The target is a YciI family protein from Rhodospirillales, possibly a single domain of it. Its binding site is mostly helical and mixes nonpolar side chains with polar and charged ones. The binder is a nanobody, numbered sequentially along its chain, as is the target. All structures and binding effects described here are computed rather than measured.

Target sequence: MLYALLIYQAEEVTEAYGESEQDAVMAAHGQMQEKAKAKQQFVAATKLMPTSSATTLRGARDGVGVIDGPFAETKEHFGGFYLLDCANLDEAMDYARQLPHAVTGAIEIRPVAYNEVVMPDPETGIGAEQFETLT

Starting nanobody, the first running best: QVQLVETGGGSVQAGDSLTLSCAASERNLVVLATGWYRQVPGKEREPVAALITPNGSTNYADSVEGRFTISRDNAKNTMYLRMSSLKPEDTAVYYCAANAIDPDYGLTEYWGQGTQVTVSS

A model of the two together, with the target as the first chain:
């Protein structure tokens, strides 16, 4: 079953890392990804740019449609996600526990209701094998 | 292989202060979070104080807020719990813990062996 691991962290925590700490954090993510790949459970990873680059489109009662910044004004902002094909929630939780954000932020785990991704095929330029048809 | 070592426990009277120390014995780890826990015999271990190492954010149990202070000396790689205005109900074994990135094992949780704090009325 496909699970999303939704990663949240305060940006001041991310900004406080020095170079060696950032390298260790990236290595910890890499180790989890390699474990998931070895079991053919790794589907996707996405890291978002900081909230300073965010734009929010919202149909507010007062008619304001475009707002600079993230939708939610929280201490811990959404920073990215994993998609993992796990047997159950417990397995998805075990992957999430390996990520530094489990300690310094939060990881929200949700089963995926629908997934469709279009990726260029290196040989044909079309990612047809990565399309999922959901009913 | 990595061991956390607590020091500074002992017996004191109500109203006194103690400072506990926790040091890593053998490795430079990338420490993400550190904390103190305590356990009274026959009860579950409970959190006391936590510190998120990169930005220094702290969190305290309600029962100790305003009386206890967690801190870290980065140069010595040592964590402290300063306990003031101690009460008999603070009597427990105090454990330090850390979540750190180990270059061989990834994100790992480390625990000390505990140090006894006894507060007499």
């Amino acid at each position: 079953m496909l699970y999303a691991l939704l990663i949240y962290q305060a940006e001041e925590v991310t900004e406080a890392y020095g170079e060696s700490e950032q390298d260790a954090v990236m290595a910890a993510h890499g180790q989890m990804q390699e474990k998931a790949k070895a079991k053919q459970q790794f589907v996707a990873a996405t890291k978002l740019m900081p909230t300073s680059s965010a734009t929010t489109l919202r149909g507010a009662r007062d008619g304001v449609g475009v707002i600079d910044g993230p939708f939610a004004e929280t201490k811990e902002h959404f920073g990215g996600f994993y998609l993992l094909d796990c047997a159950n929630l417990d397995e998805a939780m075990d992957y999430a526990r390996q990520l530094p954000h489990a300690v310094t932020g939060a990881i929200e785990i949700r089963p995926v209701a629908y997934n469709e991704v279009v990726m260029p095929d290196p040989e044909t330029g079309i990612g047809a094998e990565q399309f999922e048809t959901l009913t | 292989q990595v061991q956390l070592v607590e020091t500074g426990g002992g017996s004191v009277q109500a109203g006194d202060s103690l400072t506990l120390s926790c040091a890593a014995s053998e490795r430079n780890l990338v420490v993400l979070a550190t904390g103190w826990y305590r356990q009274v015999p026959g009860k579950e271990r409970e959190p006391v104080a936590a510190l998120i190492t990169p930005n220094g954010s702290t969190n305290y149990a309600d029962s100790v807020e305003g009386r206890f202070t967690i801190s870290r000396d980065n140069a010595k790689n040592t964590m402290y719990l300063r306990m003031s205005s101690l009460k008999p109900e603070d009597t427990a074994v105090y454990y330090c813990a850390a979540n750190a990135i180990d270059p061989d094992y990834g994100l790992t949780e480390y625990w000390g062996q505990g140090t006894q704090v006894t507060v007499s009325s």

## Candidate 1

The predicted outcome of N55D/Y105G/G106I is improved engagement of the target, and this becomes the running best. In CDR2, D55 rests against target V13 as the asparagine did. In CDR3, position 105 only grazes the target before and after. I106 now packs against target Q31, while the backbone hydrogen bond to Q31 passes from binder G106 to D104. The added packing may help, but no substitution can be credited alone.

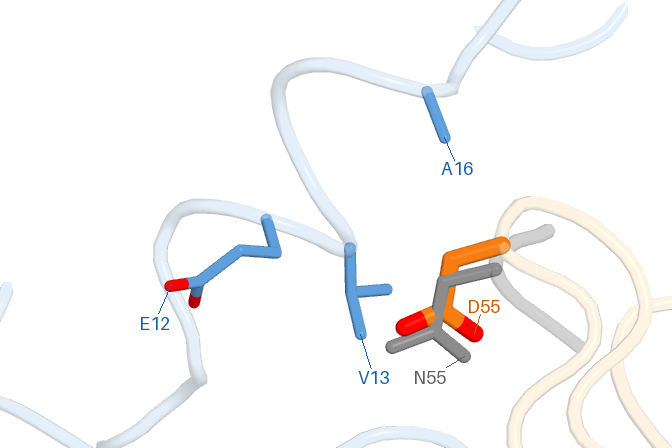
N55D near target E12, V13 and A16, with the old side chain gray, the new one orange and target residues blue. In every panel, a dashed line is a polar contact in that particular model; a bond that most other predictions lack is treated as absent in the text.

## Candidate 2

Predicted binding deteriorates after I52M/G105F. M52 keeps the isoleucine's contact with target T104 and adds V103, and F105 lies against target A24 and A27, which glycine at most brushed. The added contacts do not explain the loss.

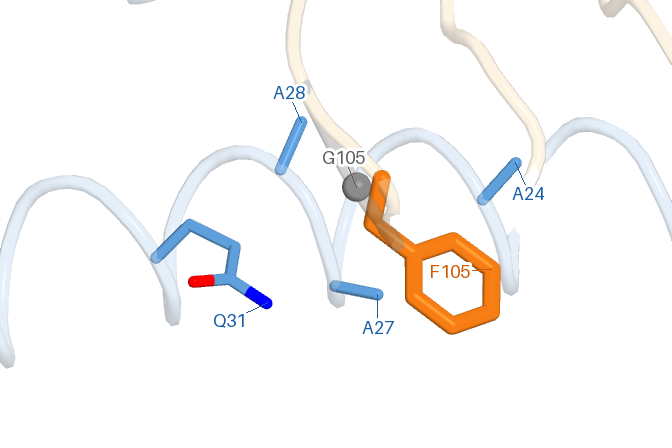
G105F with target A24, A27, A28 and Q31.

## Candidate 3

Relative to the running best, I52F/P54A/L107V makes a far poorer predicted binder, with no reliable bound structure. The original side chains met target T104, Y17 and the Q98/V103 pair, respectively. Reshaping these nonpolar contacts together may spoil the fit.

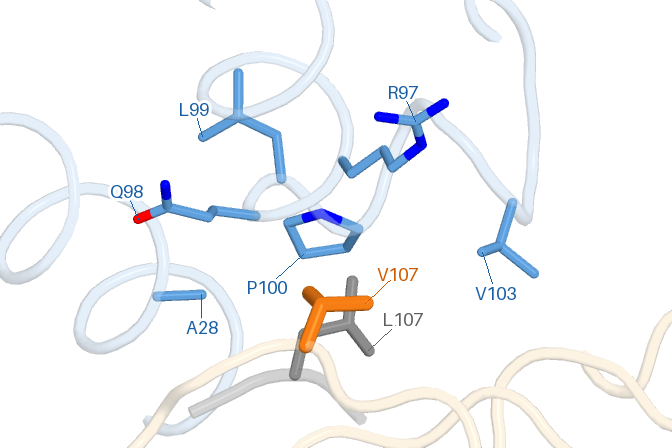
L107V with target A28, R97, Q98, L99, P100 and V103.

## Candidate 4

With P54I/G105V/L107Y introduced, predicted affinity falls. I54 adds target A16 to Y17, and V105 remains peripheral. Y107 trades target Q98 and V103 for A28, P100 and a backbone hydrogen bond to Q31. Binder D55 loses target V13, I101 loses A28, and CDR1 shifts its contacts, suggesting that the bulkier residues displace the binder.

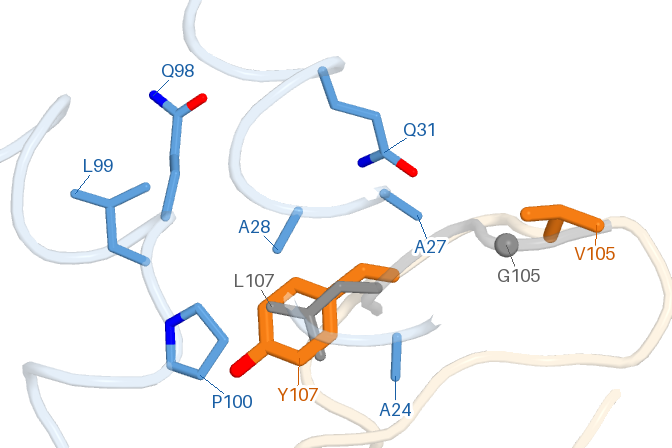
L107Y and G105V with target A24, A27, A28, Q31, Q98, L99 and P100, the old binder laid onto the new pose.

## Candidate 5

L32N/D104S/G105K leaves a much weaker predicted binder that cannot be placed on the target with confidence. In CDR1, L32 had covered target P100, a nonpolar ring that asparagine plausibly suits less well. The changes at binder D104, whose backbone bonded to target Q31, and at the adjacent glycine could also contribute.

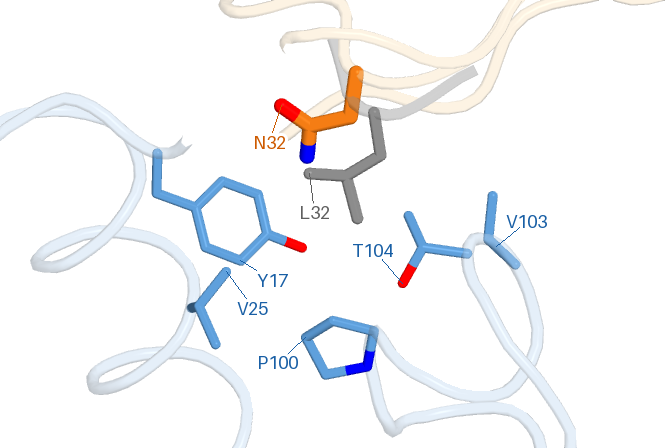
L32N with target Y17, V25, P100, V103 and T104, the variant laid onto the earlier design's pose.

## Candidate 6

The predicted outcome of V30M is essentially no change, and it is not retained. The longer CDR1 side chain keeps target E21 and A24 and reaches Y17, while binder I101 gains target P100. Methionine appears to fit without adding an advantage.

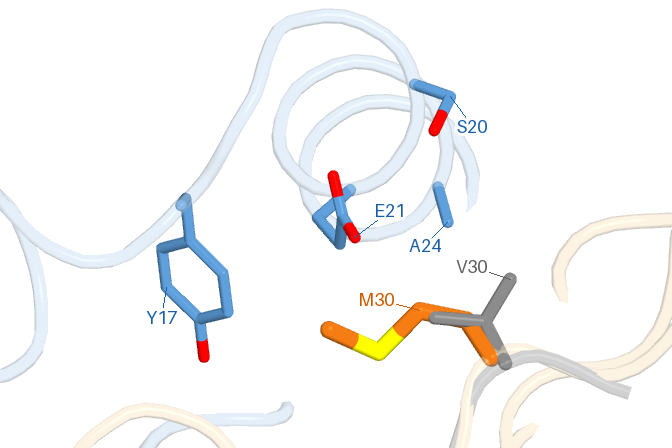
V30M with target Y17, S20, E21 and A24.

## Candidate 7

Predicted binding improves after A33K, which joins the running best. Alanine in CDR1 only skimmed target V103, whereas lysine packs against it. No salt bridge appears, so the likely benefit is the lysine's hydrocarbon stem covering the valine.

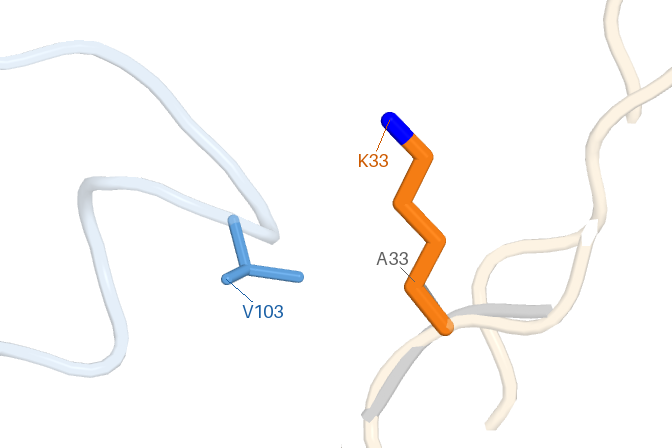
A33K with target V103.

## Candidate 8

Relative to the running best, V30H/K33D makes a far poorer predicted binder. H30 keeps target A24 but exchanges E21 for S20. D33 still meets target V103, now with a short, charged side chain that probably suits a nonpolar partner poorly. In CDR2, I52 loses target V13 and P54 loses A16. Either substitution could be responsible.

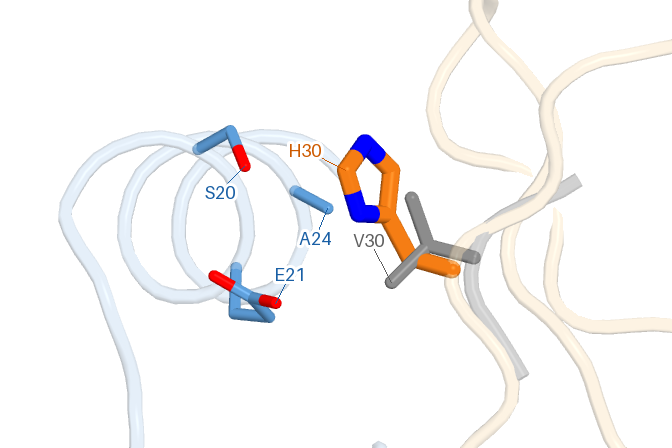
V30H with target S20, E21 and A24.

## Candidate 9

With P54I introduced alone, predicted affinity falls. Proline lay against target V13, A16 and Y17; isoleucine keeps the latter two and reaches E21, but both it and binder I52 lose V13. The compact, rigid proline may seat CDR2 better on this surface.

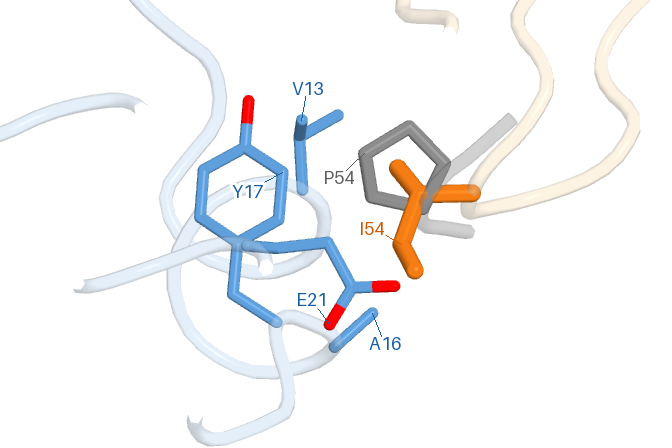
P54I with target V13, A16, Y17 and E21.

## Candidate 10

L32I/I52M/G105S leaves a weaker predicted binder. I32 adds target Y17 and V103 to the leucine's P100 and T104, and S105 settles against target A27. However, M52 retains only target T104, losing V13, and binder P54 loses A16. The looser CDR2 fit may outweigh the gains.

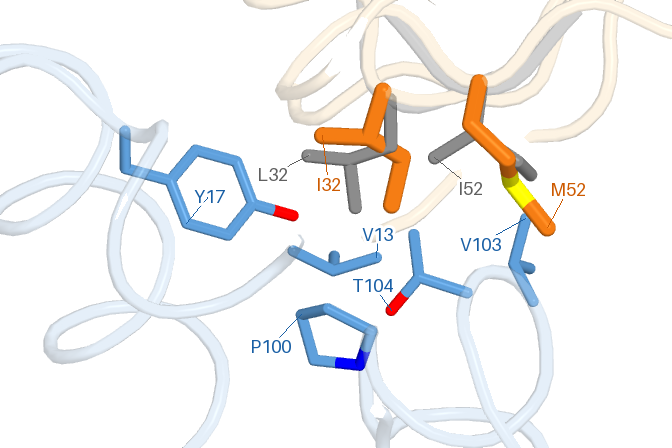
L32I and I52M with target V13, Y17, P100, V103 and T104.

## Candidate 11

The predicted outcome of P54K is a large loss of engagement. Lysine forms a salt bridge with target E21 and a hydrogen bond to the A16 backbone, and keeps Y17, yet gives up V13. Exposed polar bonds must compete with water, and these apparently cannot replace the proline's shape and rigidity.

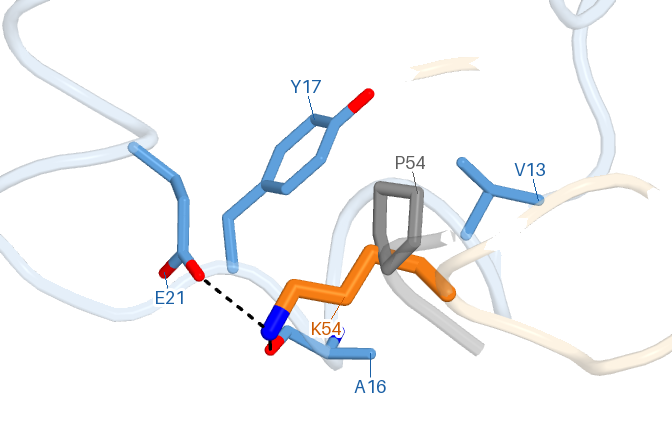
P54K with target V13, A16, Y17 and E21.

## Candidate 12

Predicted binding remains comparable after D55K, so the running best keeps aspartate. The side chain's contact moves from target V13 to A16. Tolerance of a charge reversal suggests that charge matters little here.

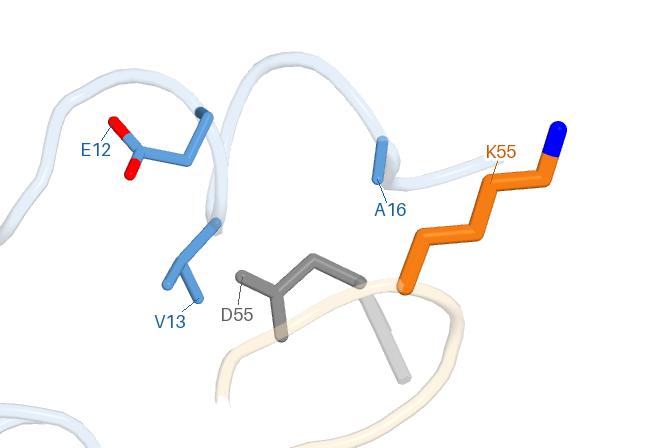
D55K with target E12, V13 and A16.

## Candidate 13

Relative to the running best, I52F/D55T/I101V makes a poorer predicted binder. F52 leaves target V13 and T104 and only grazes V103, while T55 preserves the V13 contact. In CDR3, the shorter V101 keeps target A24 but no longer reaches V25 or A28. Lost packing at either isoleucine position is a plausible cause.

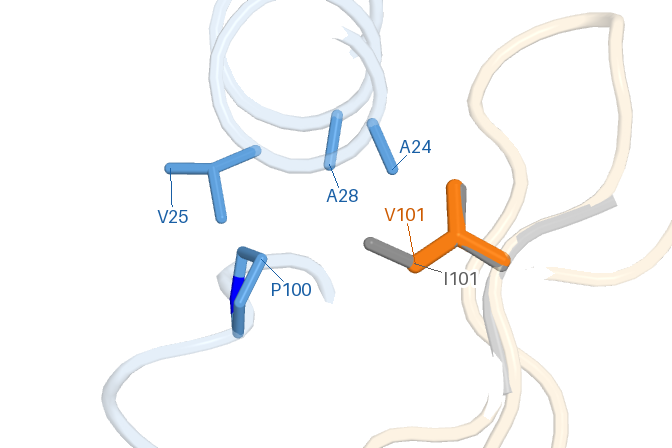
I101V with target A24, V25, A28 and P100.

## Candidate 14

With L32T/G105N introduced, predicted affinity falls sharply, and no dependable binding geometry emerges. Leucine had covered target P100 and T104, and the glycine lay close to target A27, A28 and Q31. The result resembles candidate 5, which also makes position 32 polar and replaces G105, so the two effects remain entangled.

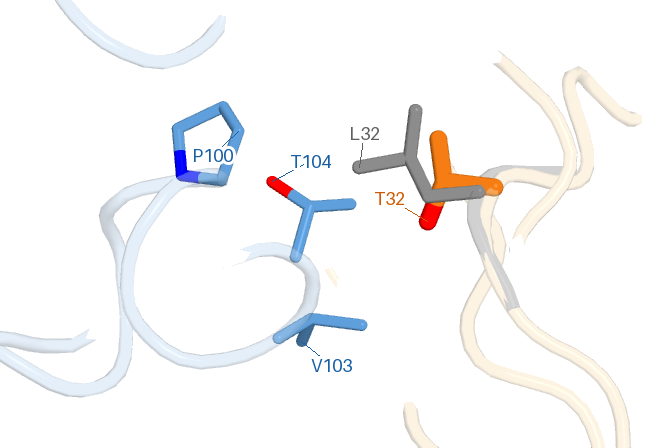
L32T with target P100, V103 and T104, the variant laid onto the earlier design's pose.

## Candidate 15

V31I/T53V leaves a stronger predicted binder, and both substitutions are carried forward. Neither binder position previously had a steady contact, and each now just brushes target E21. Binder P54 gains target E21, and I101 gains P100. The effect may be indirect, with the more hydrophobic residues adjusting how CDR1 and CDR2 sit.

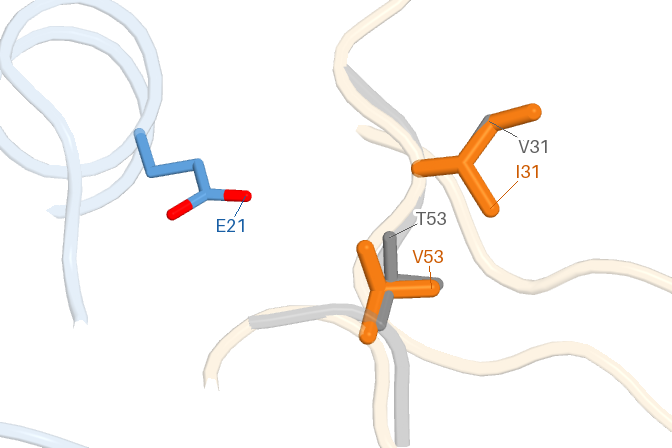
V31I and T53V with target E21.

## Candidate 16

The predicted outcome of P54A/S57A/L107I is a loss of engagement. A54 keeps target V13 and Y17 but loses A16 and E21, and position 57 has no steady contact either way. I107 moves from target V103 to L99 and P100. Binder L32 gains target V103 and D55 gains E12, apparently without compensating.

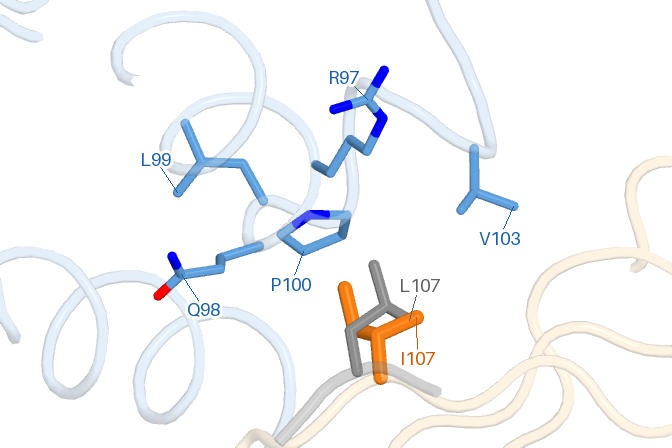
L107I with target R97, Q98, L99, P100 and V103.

## Final design and target preferences

Candidate 15 is the overall best, carrying V31I/A33K/T53V/N55D/Y105G/G106I. It is predicted to bind far better than the starting nanobody, with moderate confidence in the modelled interface.

Final sequence: QVQLVETGGGSVQAGDSLTLSCAASERNLVILKTGWYRQVPGKEREPVAALIVPDGSTNYADSVEGRFTISRDNAKNTMYLRMSSLKPEDTAVYYCAANAIDPDGILTEYWGQGTQVTVSS

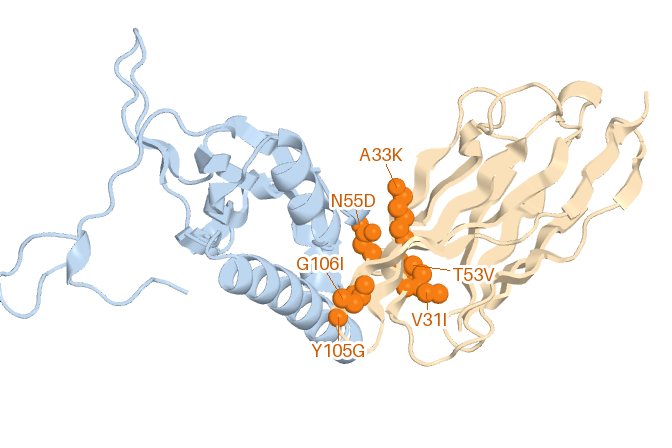
The final complex, with the target pale blue, the binder pale orange and side chains that differ from the start as orange spheres.

The predictions favor close, largely nonpolar packing from all three CDRs. In CDR1, they favor leucine at 32 on target P100, the long lysine stem at 33 on V103, and valine or methionine at 30 against E21 and A24. In CDR2, they favor isoleucine at 52 between target V13 and T104, and proline at 54 across V13, A16, Y17 and E21. Position 55 accepts either charge, and aliphatic residues at 31 and 53 help as a pair.

In CDR3, binder I101 spans target A24, V25, A28 and P100, while N99 and L107 meet V103. Binder I106 and the D104 backbone engage target Q31, with glycine between them.

The clearest change to avoid is replacing P54, which is predicted to weaken binding even when a salt bridge results. Polar residues at 32, the H30/D33 pair, and replacements of I52, I101, G105 or L107 also fare poorly, though only in combinations, so their individual costs are uncertain. Additional contacts alone do not reliably improve predicted binding to this target.